# Designing an antibody against a tick salivary lipocalin

The surface this antibody Fv covers on salivary lipocalin from Rhipicephalus is a patch of strands and loops with a helix at its edge, mixing charged and nonpolar side chains. All structures and changes in binding here are computed, and none has been checked by measurement.

Target: MAQQPFISVFLLVQCISVVFSDDYGTTVANYQYEDYAFDQFMNTTEPIWVVNTTRRESPLCIKDVNSNMTTNNETFFTRSYKNNSQYTEKQLKGKFGYHDQAAAKLFDKMTVYEVNDSKEIDEEILEYLSDSMNCAVVTVLDHSNIELGTQVWRDLRVKDTYVTNTTSPDYKNCSERFNEIVKLTKKNWTSPYSPECKNATGETGKTT

Starting design: VH: EVQLVESGGGLVQPGGSLRLSCAASGFTIDDNTMSWVRQAPGKGLEWVSVIYNDDTTNYADSVKGRFTISRHNSKNTLYLQMNSLRAEDTAVYYCARINRSSAVWGQGTTVTVSS VL: DIVMTQSPSFLSASVGDRVTITCRASQGISDDVLAWYQQKPGKAPKLLIYAADSLRSGVPSRFSGSGSGTEFTLTISSLQPEDFATYYCQQYRYRYSYTFGQGTKLEIK

Co-folded model of the target and the binder:
Amino acid sequence: MAQQPFISVFLLVQCISVVFSDDYGTTVANYQYEDYAFDQFMNTTEPIWVVNTTRRESPLCIKDVNSNMTTNNETFFTRSYKNNSQYTEKQLKGKFGYHDQAAAKLFDKMTVYEVNDSKEIDEEILEYLSDSMNCAVVTVLDHSNIELGTQVWRDLRVKDTYVTNTTSPDYKNCSERFNEIVKLTKKNWTSPYSPECKNATGETGKTT
Amino acid sequence: EVQLVESGGGLVQPGGSLRLSCAASGFTIDDNTMSWVRQAPGKGLEWVSVIYNDDTTNYADSVKGRFTISRHNSKNTLYLQMNSLRAEDTAVYYCARINRSSAVWGQGTTVTVSS
Amino acid sequence: DIVMTQSPSFLSASVGDRVTITCRASQGISDDVLAWYQQKPGKAPKLLIYAADSLRSGVPSRFSGSGSGTEFTLTISSLQPEDFATYYCQQYRYRYSYTFGQGTKLEIK
């Protein structure tokens, strides 16, 4: 038994009067939640971009790059983003765990901490992982705003080699799943990724 | 000053319906995670429902399918629609802003479900 | 739902005593999403401790919290007259029902 980890039991509640038991195809389809391995998604050194998000006032060019995955079910990664033309980079640690199930299940959650002070930044829940593990839908629970409480948004996250492969079945399935999850909210999404982001991650050396 | 004020409680018969309201002042309800918590006479606290900033919701198993949490952002008001009421729903109902590091509670409104 | 079980359900103690209240979760809480509340008769609950061990601003330092996984503890190091109340633990995981312990009533001896 797992209480399947989707926050919108509302669809089931909204459909009680319209949900009826008819196995011959008149049943209103219920949204079904699945377990996915966040540690497998993060097990790469290629950049992972936030392509779409429902985050309010999202920064641009949000990218995660893993540097080390430990035997303690943790990963060290750098999160970078662009705000008002200013590039910011944070050194982070992700600790994998379970959102809704006991041990011996897939790690469907990553708790994110700043390395320097071990302060929790957010909790991230993997809602969907594509078959190739190159694209994911993530729910972010940002606990950092004490005054407002937990702020929730959804990200479509895509590994660098897939970010331009928008016609692939993996990308399309992932994008479709993102859209389905976002429909359970009354929020719009934006695209913090653009092709220019690959040129802006850096820093870098001067060019001519 | 931050305040939450519940209203709409009363006496209803089993199977009846009631809508609770929670007026918020001193903060914007739309940006906040909001909850309903109840307490039966002489009993402990029982969480009932939550609505997040993105309007995603969750419910205690005991009320799923019967209760609906919602809010009107322009009225800065949280609601709990309670249908198919049962005797065990008799309680003081609190509106609360419960988050990871803080909680603000209203004074509560009493619902009595009795023949 | 995650069931939260408090121990003891009732406690009688004197001013100055050290008291300990335990909360056990029916399954592991992997990220310390555990709070402690104080409630006095006729009043709404008041948050004391969040994230298992973090003291809410304005709460006296005689209150402390600890624990992880399935077992959590609230300690009052030197009981004061105003501490006689009912105490609740709460877990607040996203996507699960939030749940409260059944309460521990602390009375003066």
């Amino acid at each position: 038994m797992a209480q399947q980890p989707f926050i919108s039991v509302f669809l089931l509640v909204q459909c009680i009067s319209v949900v009826f038991s008819d196995d011959y195809g008149t049943t209103v389809a219920n949204y079904q939640y699945e377990d996915y391995a966040f540690d497998q998604f993060m097990n790469t050194t290629e950049p992972i971009w936030v392509v779409n998000t429902t985050r309010r006032e999202s920064p641009l060019c949000i990218k995660d790059v893993n540097s080390n995955m430990t035997t303690n079910n943790e990963t060290f990664f750098t999160r970078s983003y662009k705000n008002n033309s200013q590039y910011t980079e944070k050194q982070l640690k992700g600790k994998f765990g379970y959102h809704d199930q006991a041990a011996a299940k897939l790690f469907d959650k990553m708790t994110v901490y700043e390395v320097n002070d071990s302060k929790e930044i957010d909790e991230e829940i993997l809602e969907y992982l594509s078959d190739s593990m190159n694209c994911a839908v993530v729910t972010v629970l940002d606990h950092s705003n004490i005054e407002l409480g937990t702020q929730v948004w959804r990200d479509l996250r895509v590994k660098d080699t897939y970010v331009t492969n928008t016609t692939s079945p993996d990308y399309k399935n992932c994008s479709e799943r993102f859209n389905e999850i976002v429909k359970l909210t009354k929020k719009n999404w934006t695209s913090p990724y653009s092709p220019e982001c690959k040129n802006a991650t850096g820093e870098t050396g001067k060019t001519t | 000053e931050v305040q939450l004020v519940e209203s709409g409680g009363g006496l209803v018969q089993p199977g009846g319906s009631l809508r609770l309201s929670c007026a918020a002042s001193g903060f914007t309800i739309d940006d906040n995670t909001m909850s309903w918590v109840r307490q039966a006479p002489g009993k402990g606290l029982e969480w009932v429902s939550v609505i997040y900033n993105d309007d995603t919701t969750n419910y205690a198993d005991s009320v799923k399918g019967r209760f609906t949490i919602s809010r009107h952002n322009s009225k800065n008001t949280l609601y709990l629609q309670m249908n198919s009421l049962r005797a065990e729903d008799t309680a003081v109902y609190y509106c609360a802003r419960i988050n990871r590091s803080s909680a603000v509670w209203g004074q509560g409104t009493t619902v009595t479900v009795s023949s | 739902d995650i069931v939260m079980t408090q121990s003891p359900s009732f406690l009688s103690a004197s001013v100055g005593d050290r008291v300990t209240i335990t909360c056990r979760a029916s399954q592991g809480i992997s990220d310390d999403v555990l709070a402690w509340y104080q409630q006095k008769p006729g009043k709404a609950p008041k948050l004391l401790i969040y994230a298992a061990d973090s003291l809410r601003s304005g709460v006296p330092s005689r209150f402390s919290g600890s624990g992880s996984g399935t077992e959590f503890t609230l300690t009052i190091s030197s009981l004061q007259p105003e501490d006689f109340a009912t105490y609740y633990c709460q877990q607040y995981r996203y996507r699960y029902s939030y749940t409260f312990g059944q309460g521990t009533k602390l009375e003066i001896k």

Numbering is sequential along each chain. Each mutant is compared with the working design, the best so far.

## 1. Light-chain Y94W

Problem: How does Y94W affect predicted binding strength?

Solution: It drops sharply. Y94 rests against target I125, L141 and V152 and hydrogen-bonds to R154 and, through its backbone, H99. Tryptophan is bulkier and lacks the hydroxyl, which may explain why no reliable pose emerges.

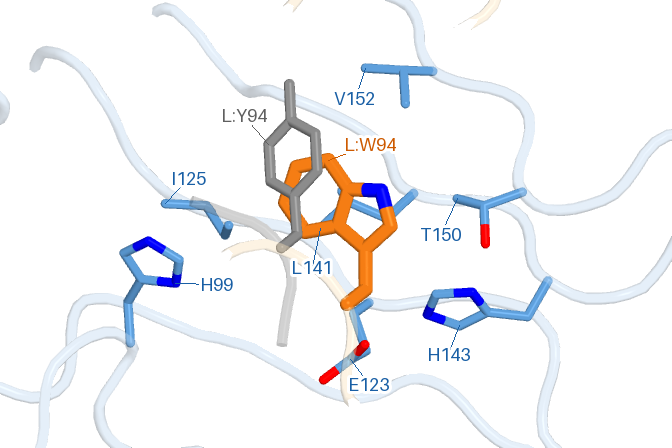
Light-chain Y94W (old side chain gray, new orange) with target H99, I125, L141 and V152 (blue). In every panel, a dashed line is a polar contact in that particular model; the discussion ignores those that don't recur across predictions.

## 2. Heavy-chain T56I

Problem: How does T56I fare against the working design?

Solution: It is predicted to fare worse. T56 only grazes target R154 and T185, and the mutant's placement is uncertain. Such faint contacts leave the loss unexplained.

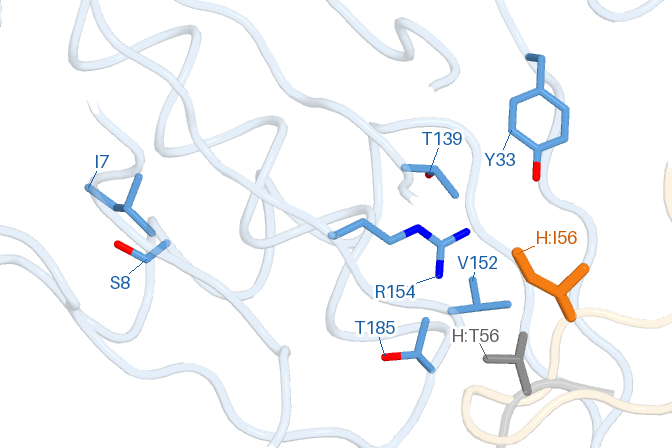
Heavy-chain T56I with target R154 and T185.

## 3. Heavy-chain D54T

Problem: Would D54T make the complex more or less stable?

Solution: Much less stable, by prediction. D54 forms a salt bridge with target R154 and lies against V152, T185 and K187. Neutral threonine cannot supply that charge pairing, and no dependable pose is found.

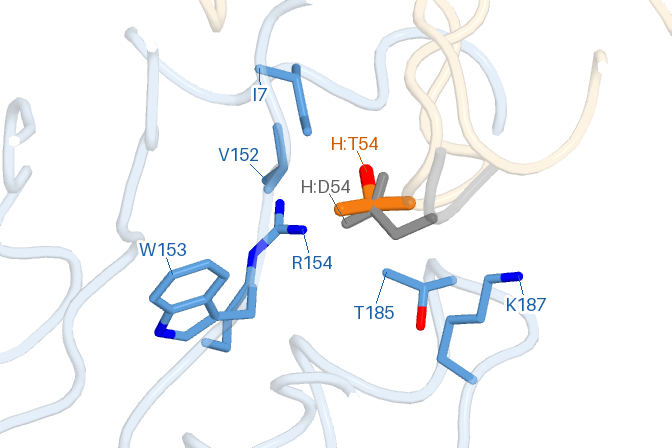
Heavy-chain D54T, overlaid on the earlier pose, with target V152, R154, T185 and K187.

## 4. Heavy-chain N53I

Problem: What does N53I do to modelled binding strength?

Solution: It falls steeply. N53 touches target Q151 and hydrogen-bonds to the V152 backbone, while its own backbone bonds to K187. Isoleucine's side chain cannot hydrogen-bond, plausibly why the mutant has no trustworthy pose.

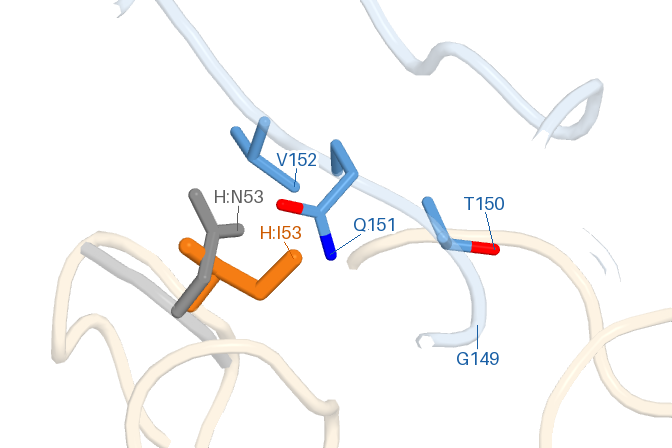
Heavy-chain N53I, overlaid on the earlier pose, with target Q151 and V152.

## 5. Heavy-chain N32Y

Problem: How does N32Y compare with the working design?

Solution: It is predicted to do far better and becomes the working design. Asparagine hardly reaches target L148, whereas tyrosine settles against it, probably burying more nonpolar surface. The pose shifts, bringing heavy-chain T56 onto target L184 and T185, and light-chain R95 onto target Y33.

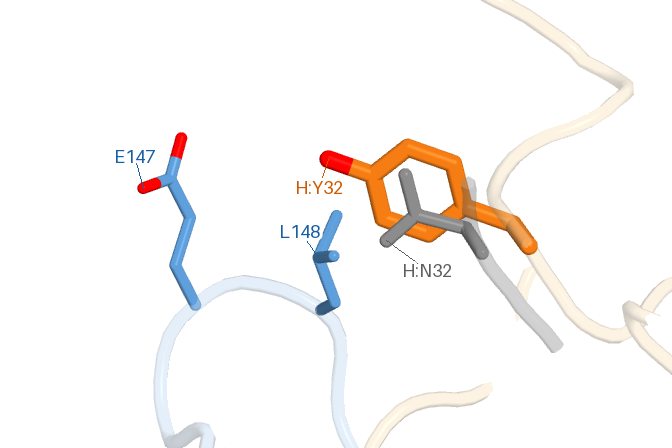
Heavy-chain N32Y with target E147 and L148.

## 6. Heavy-chain T33R

Problem: Would T33R raise or lower the complex's stability?

Solution: Computed stability is much lower. T33 just brushes target T150. A long, charged arginine may not fit here, though without a credible pose that remains a guess.

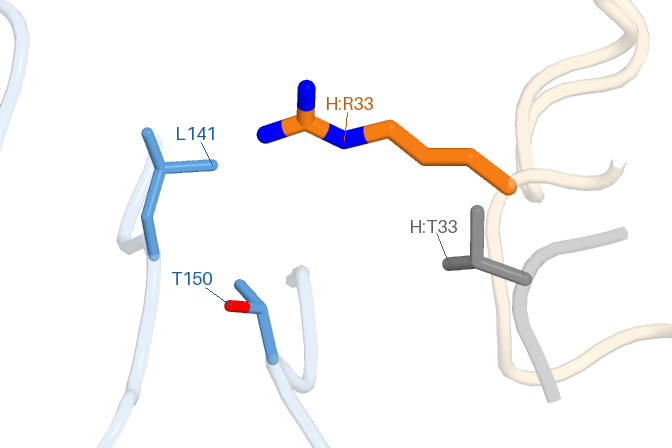
Heavy-chain T33R with target L141 and T150.

## 7. Light-chain R95W

Problem: What is the impact of R95W on binding?

Solution: Predicted binding weakens greatly. R95 pairs with target E127 and leans on V28 and Y33; tryptophan keeps no consistent contact. The pose shifts, and new heavy-chain contacts with target E147 and L148 apparently cannot offset the lost salt bridge and helix packing.

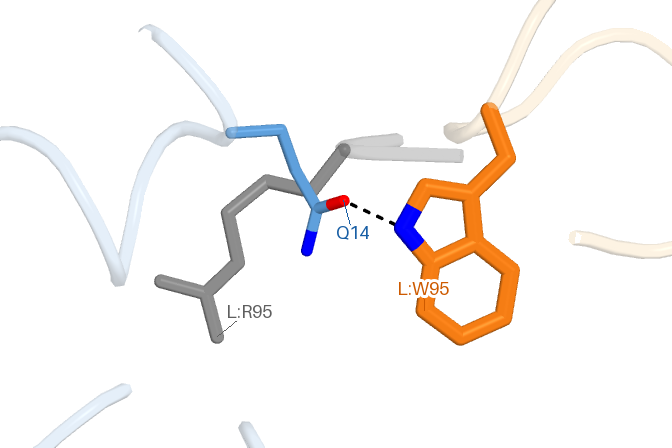
Light-chain R95W, with the old binder overlaid on the new pose, and target Q14.

## 8. Light-chain Y94S

Problem: How does Y94S fare against the target?

Solution: Far worse, in the prediction. Y94 now contacts target H99, I125, T139, L141, V152 and R154. Serine merely skims H143 in a different pose, suggesting that a hydroxyl without the ring is insufficient.

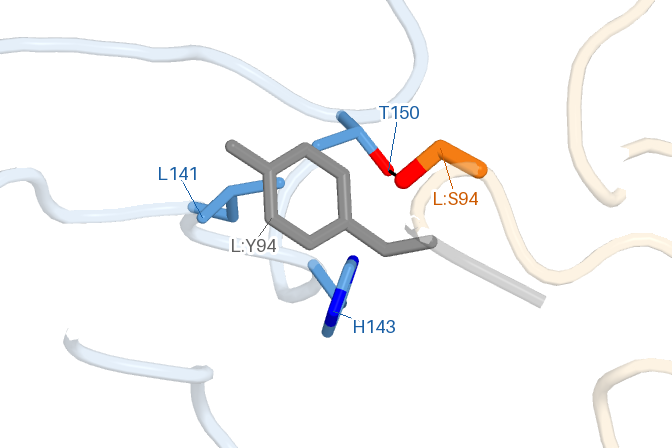
Light-chain Y94S, with the old binder overlaid on the new pose, and target L141, H143 and T150.

## 9. Light-chain Y94R

Problem: With Y94R, is the complex more or less stable?

Solution: It is expected to be far less stable, and its pose is unresolved. Arginine would put positive charge in tyrosine's largely nonpolar site, beside target R154. All three replacements suggest a need for tyrosine's particular shape and chemistry.

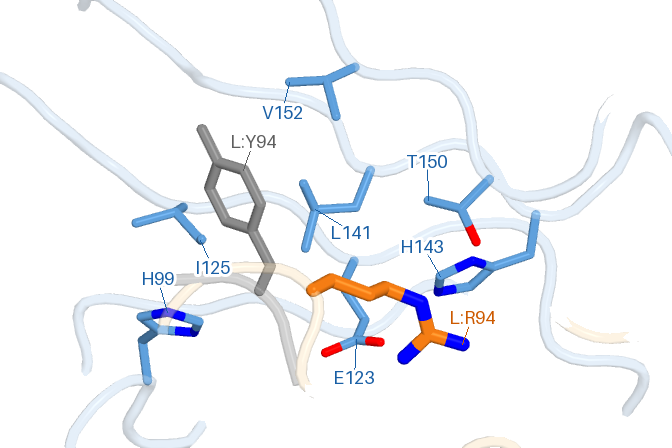
Light-chain Y94R, overlaid on the earlier pose, with target H99, I125, L141 and V152.

## 10. Heavy-chain S101I

Problem: How does S101I change binding strength?

Solution: The prediction is a large decrease. Both side chains barely meet target I146, so local contacts offer no explanation. Elsewhere, hydrogen bonds form to target K187 and R154, while heavy-chain T56 leaves the helix and heavy-chain T57 loses its backbone bond to target V28.

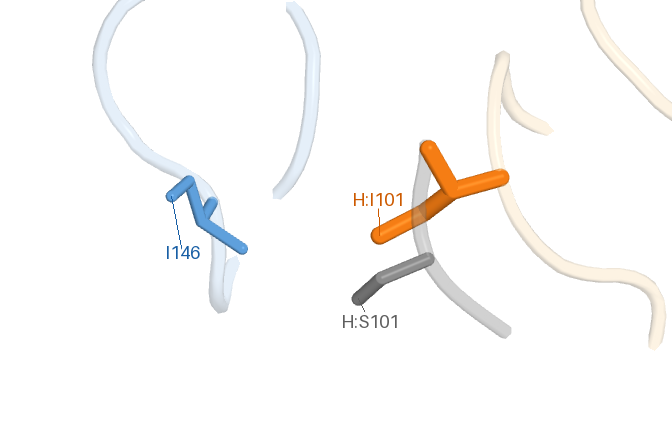
Heavy-chain S101I with target I146.

## 11. Heavy-chain D30W

Problem: How does D30W measure up to the working design?

Solution: It is modelled as far worse. D30 makes salt bridges with target R56 and K187. A bulky, neutral ring can make neither, which may be why no convincing pose appears.

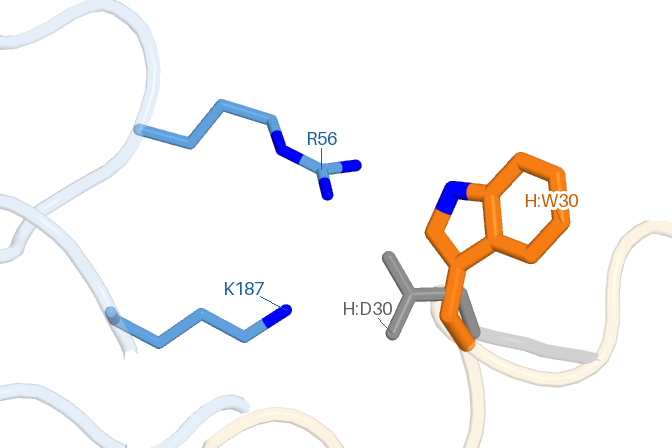
Heavy-chain D30W, overlaid on the earlier pose, with target R56 and K187.

## 12. Heavy-chain D54Y

Problem: Would D54Y stabilize or destabilize the complex?

Solution: It is predicted to destabilize it greatly, leaving the pose uncertain. Aspartate sits against target V152 and T185 and pairs with R154. Small and large neutral replacements both lose, pointing to the missing charge.

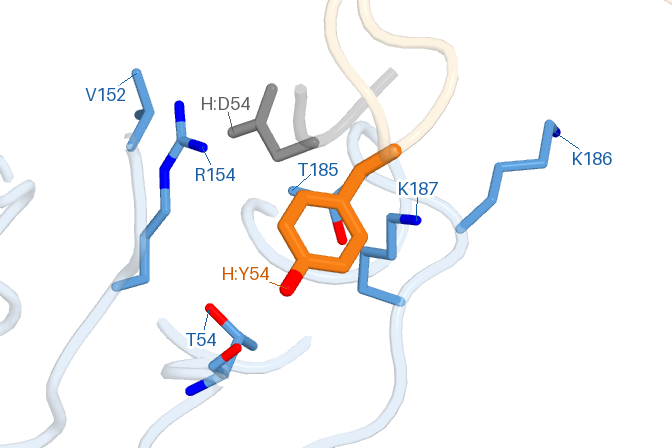
Heavy-chain D54Y, overlaid on the earlier pose, with target V152, R154 and T185.

## 13. Light-chain R93G

Problem: What happens to binding strength with R93G?

Solution: Computed binding is much weaker. R93 lies along target H99 and hydrogen-bonds to its backbone; glycine holds no lasting contact, probably for lack of reach. The pose shifts, gaining heavy-chain contacts with target T150 and V152 but losing those with L184 and V28.

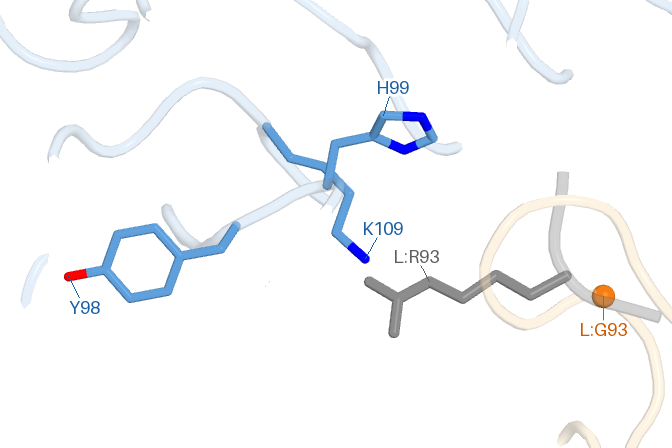
Light-chain R93G with target Y98, H99 and K109.

## 14. Light-chain R93K

Problem: How does R93K fare beside the working design?

Solution: It is predicted to fare better and is carried forward. Lysine, also long and positive, keeps both interactions with target H99. The gain may come from a shifted pose in which heavy-chain Y32 hydrogen-bonds to the target E147 backbone, although contacts with target V28 and Y33 disappear.

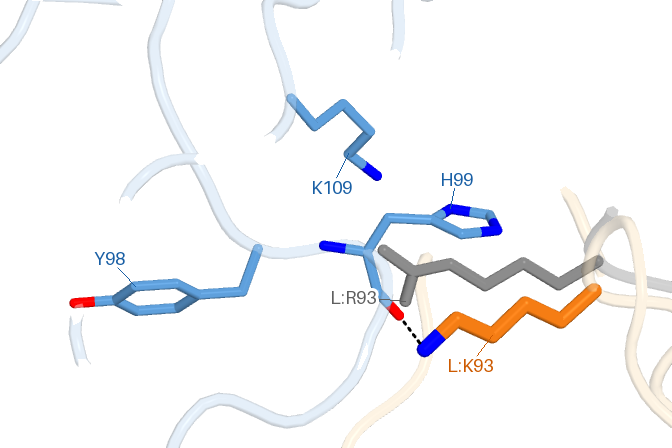
Light-chain R93K with target Y98, H99 and K109.

## 15. Light-chain K93A

Problem: Would K93A leave the complex more or less stable?

Solution: Far less stable, as modelled. Alanine gives up lysine's hold on target H99 and only grazes E123, H143 and T150, seemingly too short, like glycine. The pose shifts, adding packing on target V152 but breaking heavy-chain hydrogen bonds to E147 and H143.

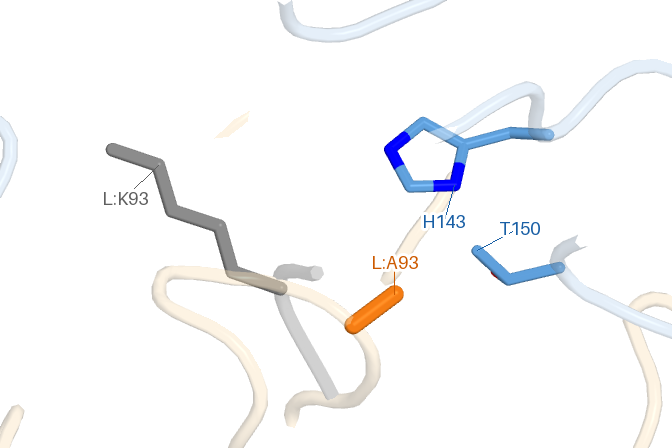
Light-chain K93A, with the old binder overlaid on the new pose, and target H143 and T150.

## What this target wants

The best design carries heavy-chain N32Y + light-chain R93K. It is predicted to bind far better than the start, with a confidently modelled interface.

Final design: VH: EVQLVESGGGLVQPGGSLRLSCAASGFTIDDYTMSWVRQAPGKGLEWVSVIYNDDTTNYADSVKGRFTISRHNSKNTLYLQMNSLRAEDTAVYYCARINRSSAVWGQGTTVTVSS VL: DIVMTQSPSFLSASVGDRVTITCRASQGISDDVLAWYQQKPGKAPKLLIYAADSLRSGVPSRFSGSGSGTEFTLTISSLQPEDFATYYCQQYKYRYSYTFGQGTKLEIK

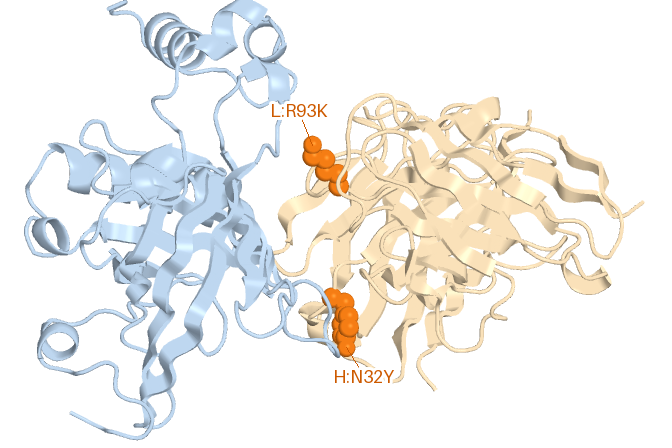
The final complex, target pale blue and binder pale orange, with the changed side chains as orange spheres.

On the light chain, the predictions favor tyrosine at 94 against target I125, L141 and V152, arginine at 95 facing target E127, and a long hydrogen-bond donor at 93 reaching target H99, with lysine ahead of arginine.

On the heavy chain, they favor tyrosine at 32 against target L148, asparagine at 53 for the target V152 backbone, and aspartate at 54 opposite target R154. Aspartate is also preferred at 30, although its salt bridges are absent from the final model. Heavy-chain D31, D55 and R100 pair with target R56, K187 and E120 respectively, but are untested.

The predictions argue against removing charge partners, shortening light-chain 93, replacing light-chain Y94, or assuming that a light contact means spare room: larger side chains lose at heavy-chain 33, 56 and 101.